The target was the carrier domain-containing protein from Campylobacter sputorum.

Target sequence: MDKKIADIVINCLDETVQNYTDLTLKADENTIIFGENGALDSLALVALISEIESEISNKFNKDIILASEKAMSMKNSPFLNVKSLSKFIYEEMNESNGN

Starting minibinder sequence: MDLDFKLDREKRRLEISLKESGSATVTFEVDDDKKTVTITASNLDDEESRRFLDRLYYPVELVMRLGGKDDYRFRLIER

Predicted starting complex, target first:
Amino acid sequence: MDKKIADIVINCLDETVQNYTDLTLKADENTIIFGENGALDSLALVALISEIESEISNKFNKDIILASEKAMSMKNSPFLNVKSLSKFIYEEMNESNGN
Amino acid sequence: MDLDFKLDREKRRLEISLKESGSATVTFEVDDDKKTVTITASNLDDEESRRFLDRLYYPVELVMRLGGKDDYRFRLIER
């Protein structure tokens, strides 16, 4: 499960950067997504989040929302890197049982 | 709702199109000098407008706050 989620994040991140920049990125678990030295600005992050939510819905039949007040209240941002985002996604999928 | 995203990094613009509607779009444009996010919504019906605002406006607002830009003003323009 964790590896499948990380692969989804990596693929979506690579696609987002490839489609909208001249940069070549090959992401891994340590790739910084948002913030200082992050690959994405705010608008690109929104696009990434939406793509990931769609992939999770399609592949796992779970509807999760990642850009939430819960995410904003976390001491360490889940959007910092691939690893933190993957962990947050996994946790949200387990809490979304009422779908 | 299938969404098609067009991001322009140099113009600080994100354009989102509804594939089902064919002509419905929402555009976000960030102006750091004026500290303003302008949202232009075109050809959305009432339900699409409500869903776009809930699923796109709120995420953009939250991500701007996450990036330390919680003093930005949001302007909505409907066309």

All structures and binding outcomes were computational predictions, not measurements.

Design 1 introduced V60->W/G67->F into the starting binder, which was the initial template (the best design so far, against which each new one was compared). Both positions lay in the binder's helix, where V60 rested against target V46 and G67 grazed target F34. Predicted affinity for the target fell. No reliable pose emerged, so the new side chains could not be assigned contacts. Either aromatic ring may have been too bulky for such a close approach.

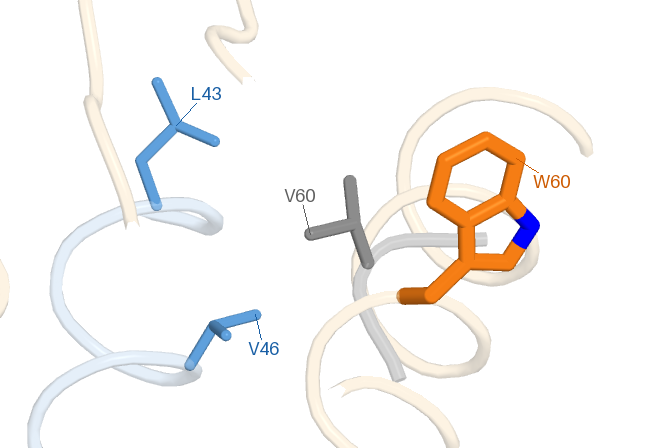
V60->W is overlaid on the template's pose near target L43 and V46, with the old side chain gray, the new one orange and target residues blue. The close-ups each come from a single predicted structure, whose polar contacts are dashed; a bond that most other predictions lack is treated as absent in the text.

Design 2 carried V30->I/R65->E. In the template, V30 of the third strand contacted target L43, and R65 of the helix formed a salt bridge with target E69. Modelled affinity was compromised. I30 still contacted target L43, whereas E65 lay against target M72 without the salt bridge. Placing a negative charge near target E69 was the likelier cause, although the substitutions were not separated.

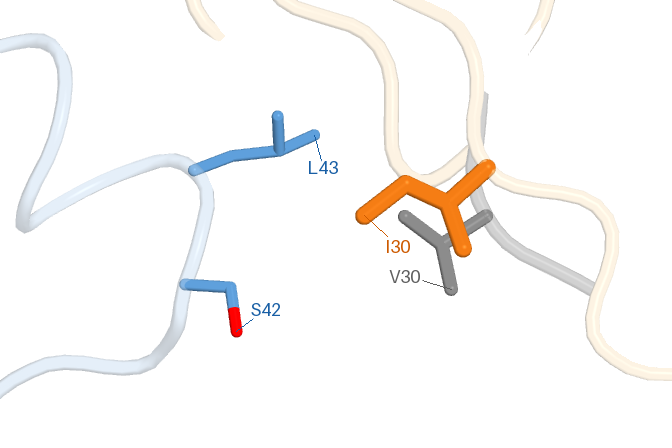
V30->I is shown with target S42 and L43.

Design 3 made the single substitution V30->L at the same strand contact with target L43. It was predicted to leave the interaction essentially unchanged, and the template was retained. L30 kept the contact, suggesting that a slightly larger aliphatic side chain fitted here but added little.

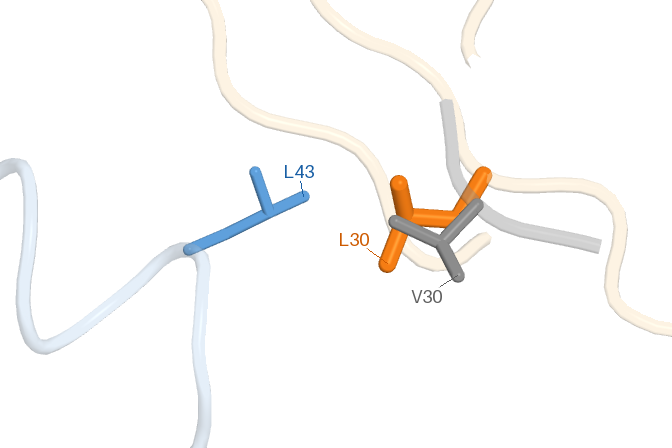
V30->L is shown beside target L43.

Design 4 combined I16->L/F28->I in the second and third strands. I16 had no persistent target contact, and F28 only brushed target L43. The computed result was a gain in binding, and this design became the template. I28 settled against target L43, and L16 lightly touched target S50. The binder's N-terminus also engaged: M1 made a backbone hydrogen bond to target S54, D2 hydrogen-bonded to target N58, and L3 replaced F5 against target S50. Repacking may have seated the sheet better along the target helix, but neither substitution could be credited alone.

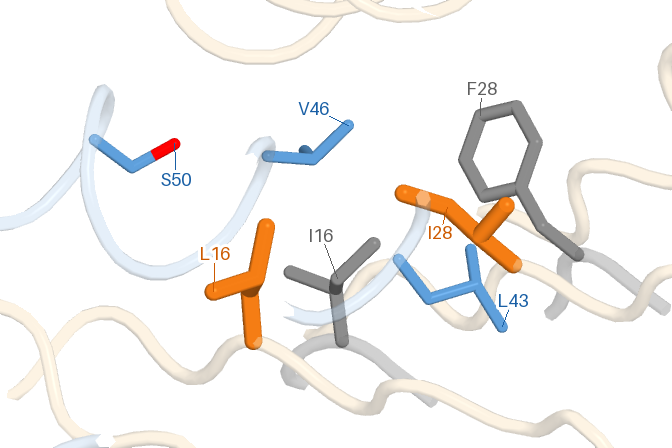
F28->I and I16->L are shown with target L43, V46 and S50.

Design 5 tested L14->G in the second strand, where the leucine contacted target L43, V46 and A47. Predicted binding was far poorer, and the complex could not be modelled with confidence. Removing the side chain probably left a cavity over this hydrophobic patch. Glycine, being flexible, may also have destabilized the strand.

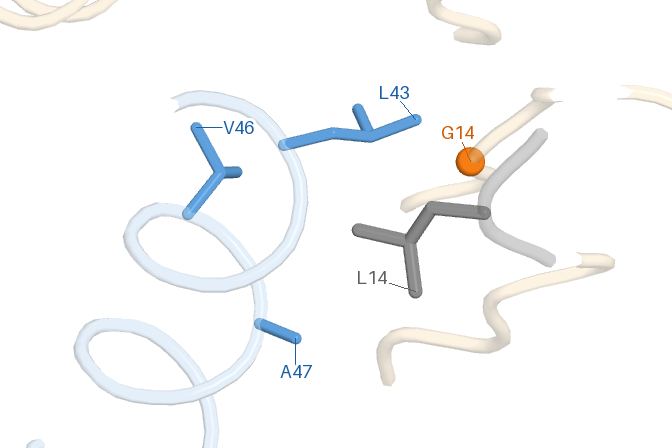
L14->G is shown with target L43, V46 and A47.

Design 6 carried L18->F/G67->A. L18, in the second strand, made no sustained contact with the target, and G67 lay at the edge of target F34. The pair was binding-neutral in the model and was not adopted. F18 stayed out of the interface, A67 lightly touched target F34 and S42, and binder L3 lost its contact with target S50. Position 67 apparently had room for a methyl group.

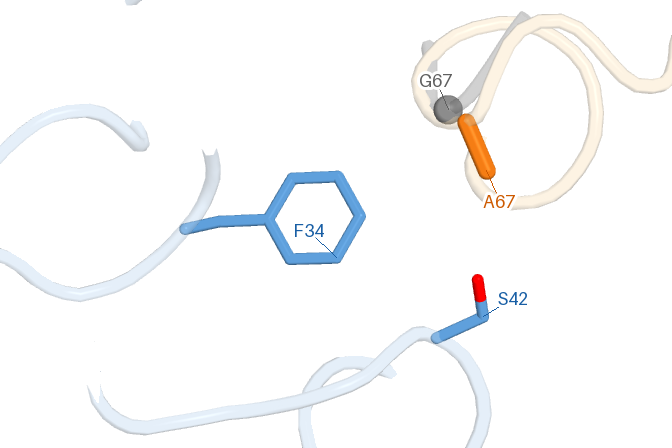
G67->A is shown near target F34 and S42.

Design 7 introduced S42->T in the binder's fourth strand, at a serine with no regular target contact. Expected affinity stayed level, and the template was unchanged. T42 was likewise outside the interface, which probably explained the tolerance. A salt bridge appeared between binder R9 and target D41 without evident benefit.

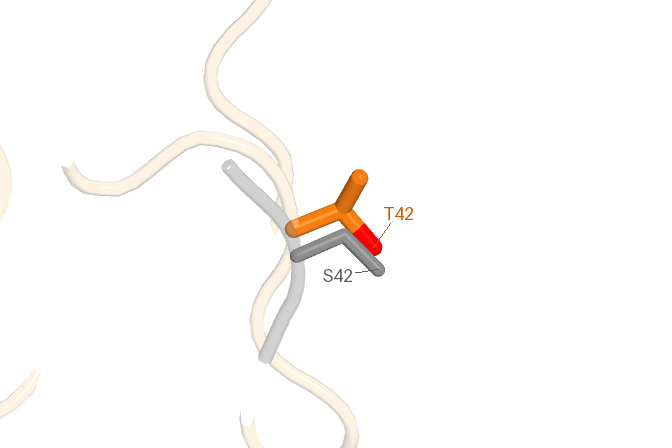
The binder substitution S42->T is shown, with no target residue near enough to draw.

Design 8 combined R12->D/R65->Y. R12, in the second strand, skirted target D41 and L43, while R65 was paired with target E69. Predicted affinity was essentially unaltered, and neither substitution was kept. D12 retained only a faint contact with target L43, and Y65 gave up the salt bridge to lie against target M72. Nearby, binder Y58 gained target A67, binder L62 exchanged target S68 for F79, and binder L66 lost target M72. The salt bridge thus appeared replaceable, perhaps because an aromatic ring against methionine offered nonpolar contact without the repulsion expected of glutamate.

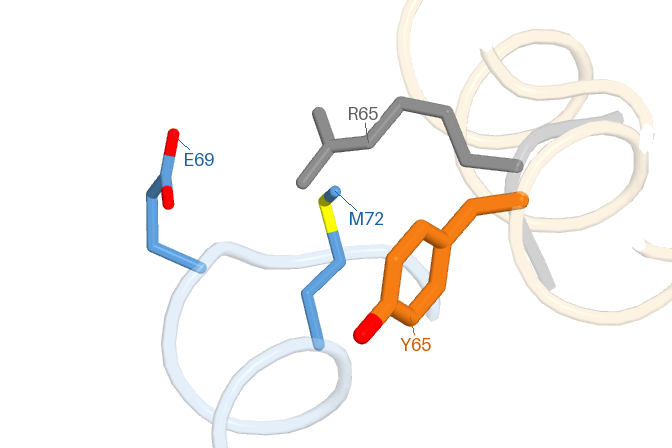
R65->Y is shown with target E69 and M72.

Design 9 carried L18->F/P59->A. L18 lay outside the interface, and P59, within the helix, contacted target A67. The pair strengthened the modelled interaction and was carried forward in a new template. F18 again made no lasting target contact, and A59 only grazed target V46 and A67, so the contacts did not explain the gain. Alanine restores the backbone NH that proline lacks and may have regularized the helix. The neutral result for design 6, which also contained F18, pointed toward A59, but that substitution was never tested alone.

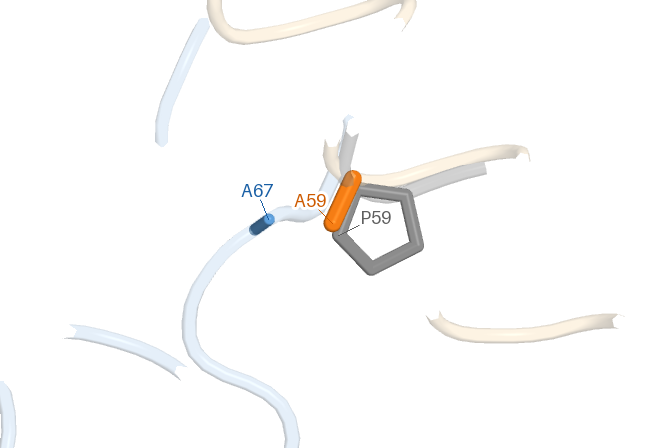
P59->A is shown beside target A67.

Design 10 made two substitutions in the helix, F52->W/Y58->G. F52 was marginally in contact with target S50, whereas Y58 lay against target E69 and hydrogen-bonded to it. The prediction was no appreciable change in binding, so the template stood. Neither W52 nor G58 held a target contact, while binder L14 picked up target L43. The tyrosine's hydrogen bond seemed dispensable, possibly because water could satisfy the glutamate equally well, although compensation between the substitutions was not excluded.

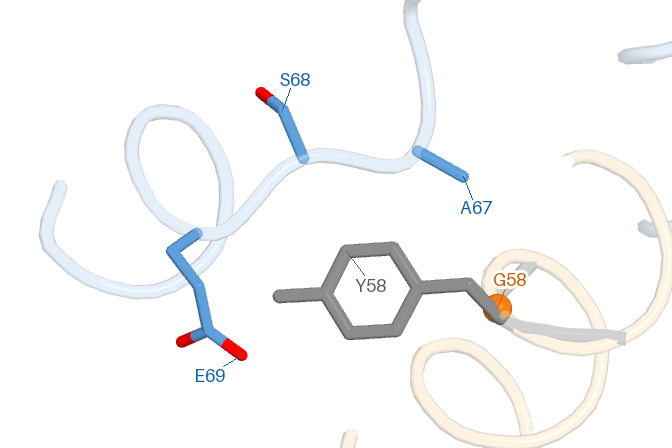
Y58->G is shown with target A67, S68 and E69.

Design 11 tested F5->Y in the first strand, where the phenylalanine contacted target N19 and A47. Computed binding was about the same, and the substitution was set aside. Y5 preserved both contacts and added a hydrogen bond to target T16. That bond may have done little more than repay the cost of removing water from the hydroxyl.

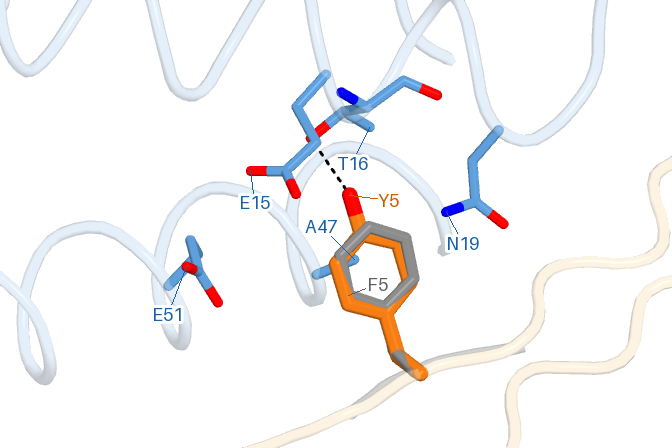
F5->Y is shown among target E15, T16, N19, A47 and E51.

Design 12 carried V63->G/M64->Q in the helix. V63 was nestled against target S42, L45 and V46, and M64 just reached target S42. The combination was a predicted loss for binding. G63 only brushed target F34 and S42, while Q64 formed a hydrogen bond to target S42 and binder Y58 gained contacts with target A67 and S68. These additions probably could not replace the valine's hydrophobic packing, and glycine may have loosened the helix, though the two substitutions were not resolved individually.

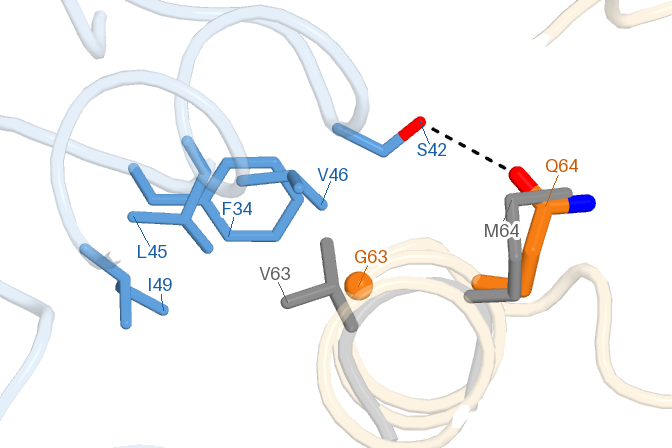
V63->G and M64->Q are shown with target F34, S42, L45, V46 and I49.

Design 13 introduced L66->Y at a helical position that contacted target F34, M72 and F79. Modelled affinity dropped relative to the template. Y66 retained target F34 and M72 and hydrogen-bonded to target S77, but no longer engaged target F79. Binder F5, L14 and Y58 lost contacts with target A47, V46 and E69, respectively, although binder R12 gained a salt bridge with target D41 and binder L14 touched target L43. The longer, more polar side chain probably fitted this hydrophobic pocket poorly and shifted the binder.

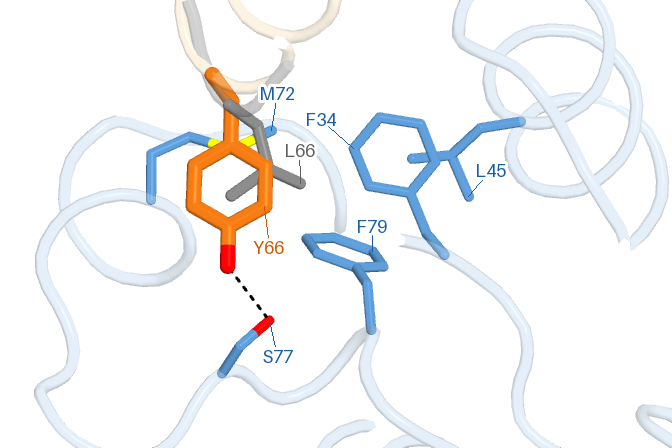
L66->Y is shown with target F34, L45, M72, S77 and F79.

Design 14 made the substitution M1->S at the N-terminus, where the methionine formed a backbone hydrogen bond to target S54. Predicted affinity improved, and this design became the template. S1 hydrogen-bonded to target S54 and also lay against target E55, while binder L14 gained contact with target L43. A small hydroxyl-bearing residue probably suited this polar stretch of target helix better than a long hydrophobic one.

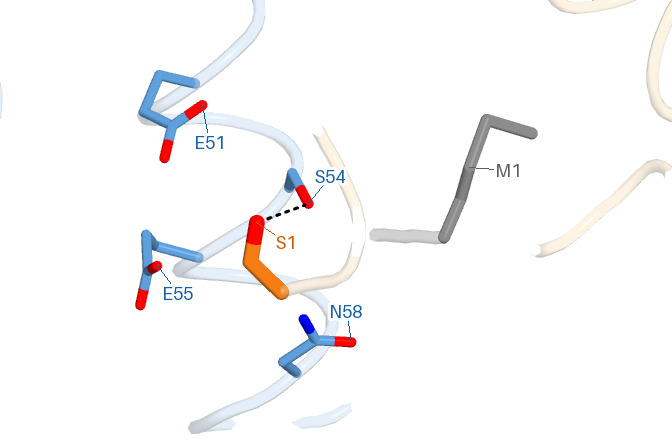
M1->S is shown near target E51, S54, E55 and N58, with the earlier binder overlaid on the new pose.

Design 15 applied V30->L to the updated template, in which the valine still contacted target L43. The substitution had no clear effect on the computed interaction and was not retained. L30 contacted the same target leucine, as in design 3, supporting the inference that either aliphatic residue sufficed.

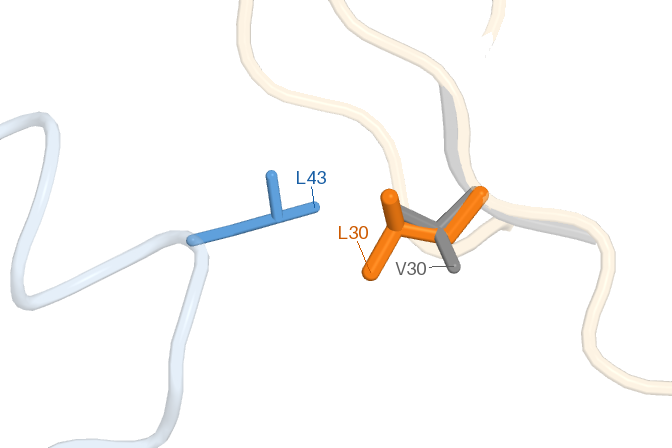
V30->L is shown next to target L43.

Design 16 combined R55->D/R65->N in the helix. R55 formed salt bridges with target E53 and D63 and hydrogen-bonded to the backbone of target I64. R65 paired with target E69 and lay against target M72. The predicted outcome was a loss of binding strength. D55 merely grazed target I65, and N65 had no stable target contact. Aspartate was probably repelled by the acidic residues that R55 had bridged, and asparagine lacked both the charge of arginine and the packing surface of tyrosine. The share of each substitution was unknown.

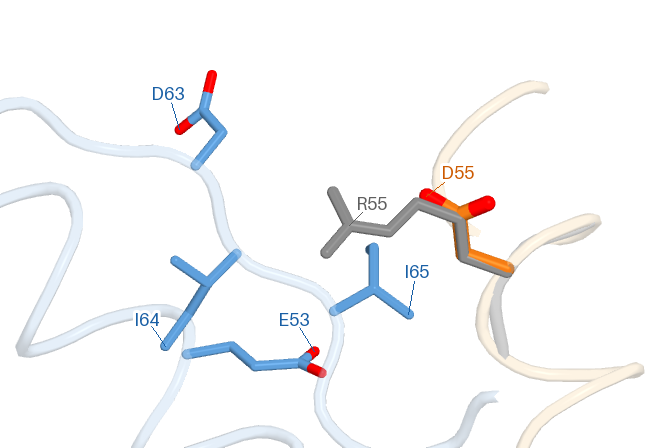
R55->D is shown with target E53, D63, I64 and I65.

Design 17 tested S21->D in a binder loop, where the serine had no consistent target contact. Expected binding was essentially unaffected, and the template was kept. D21 also stayed clear of the target. Binder D2 hydrogen-bonded to target N58 and binder R55 lost its salt bridge with target D63, with no apparent net effect.

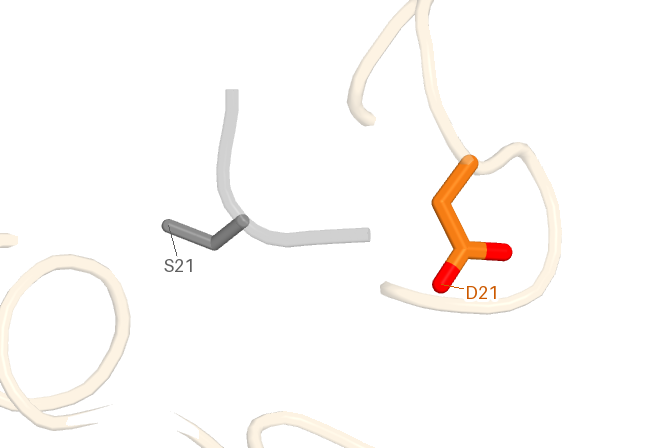
S21->D is shown with the earlier binder overlaid on the new pose and no target residue close enough to draw.

The best design overall was design 14, which had accumulated M1->S/I16->L/L18->F/F28->I/P59->A. It was predicted to bind far better than the starting binder, and its interface was modelled with confidence.

Final sequence: SDLDFKLDREKRRLELSFKESGSATVTIEVDDDKKTVTITASNLDDEESRRFLDRLYYAVELVMRLGGKDDYRFRLIER

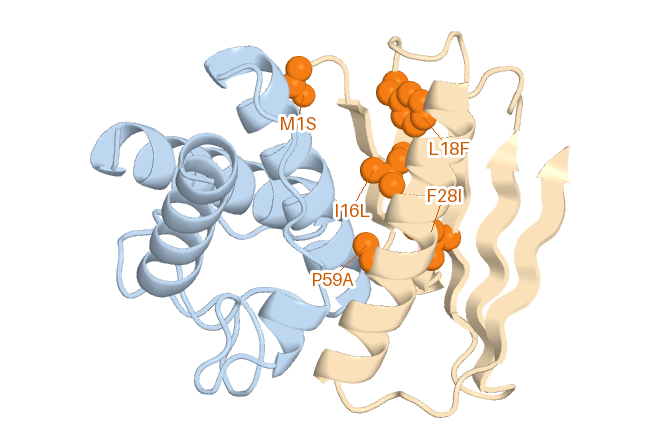
The final complex is shown with the target pale blue, the binder pale orange and the side chains that differ from the start as orange spheres.

The predictions favored a binder that covered the target's hydrophobic surface with medium-sized aliphatic side chains. From the sheet, L14 lay over target L43, V46 and A47, with L7, I28 and valine or leucine at 30 also meeting target L43. From the helix, V60 and V63 contacted target V46, L62 lay against target A67, S68 and M72, and L66 occupied the pocket formed by target F34, M72 and F79. The models disfavored glycine at binder position 14, tyrosine at 66, the pair of glycine at 63 and glutamine at 64, and large aromatics introduced together at 60 and 67.

Around this core, the predictions favored a small polar N-terminal residue beside target S54 and E55, phenylalanine or tyrosine at binder position 5, and, less certainly, alanine over proline at 59. Arginine at binder positions 55 and 65 complemented target E53, D63 and E69. Tyrosine was tolerated at 65, but designs with an acidic residue at either position fared worse. Added hydrogen bonds did not by themselves improve predicted binding, particularly when they came at the expense of hydrophobic packing.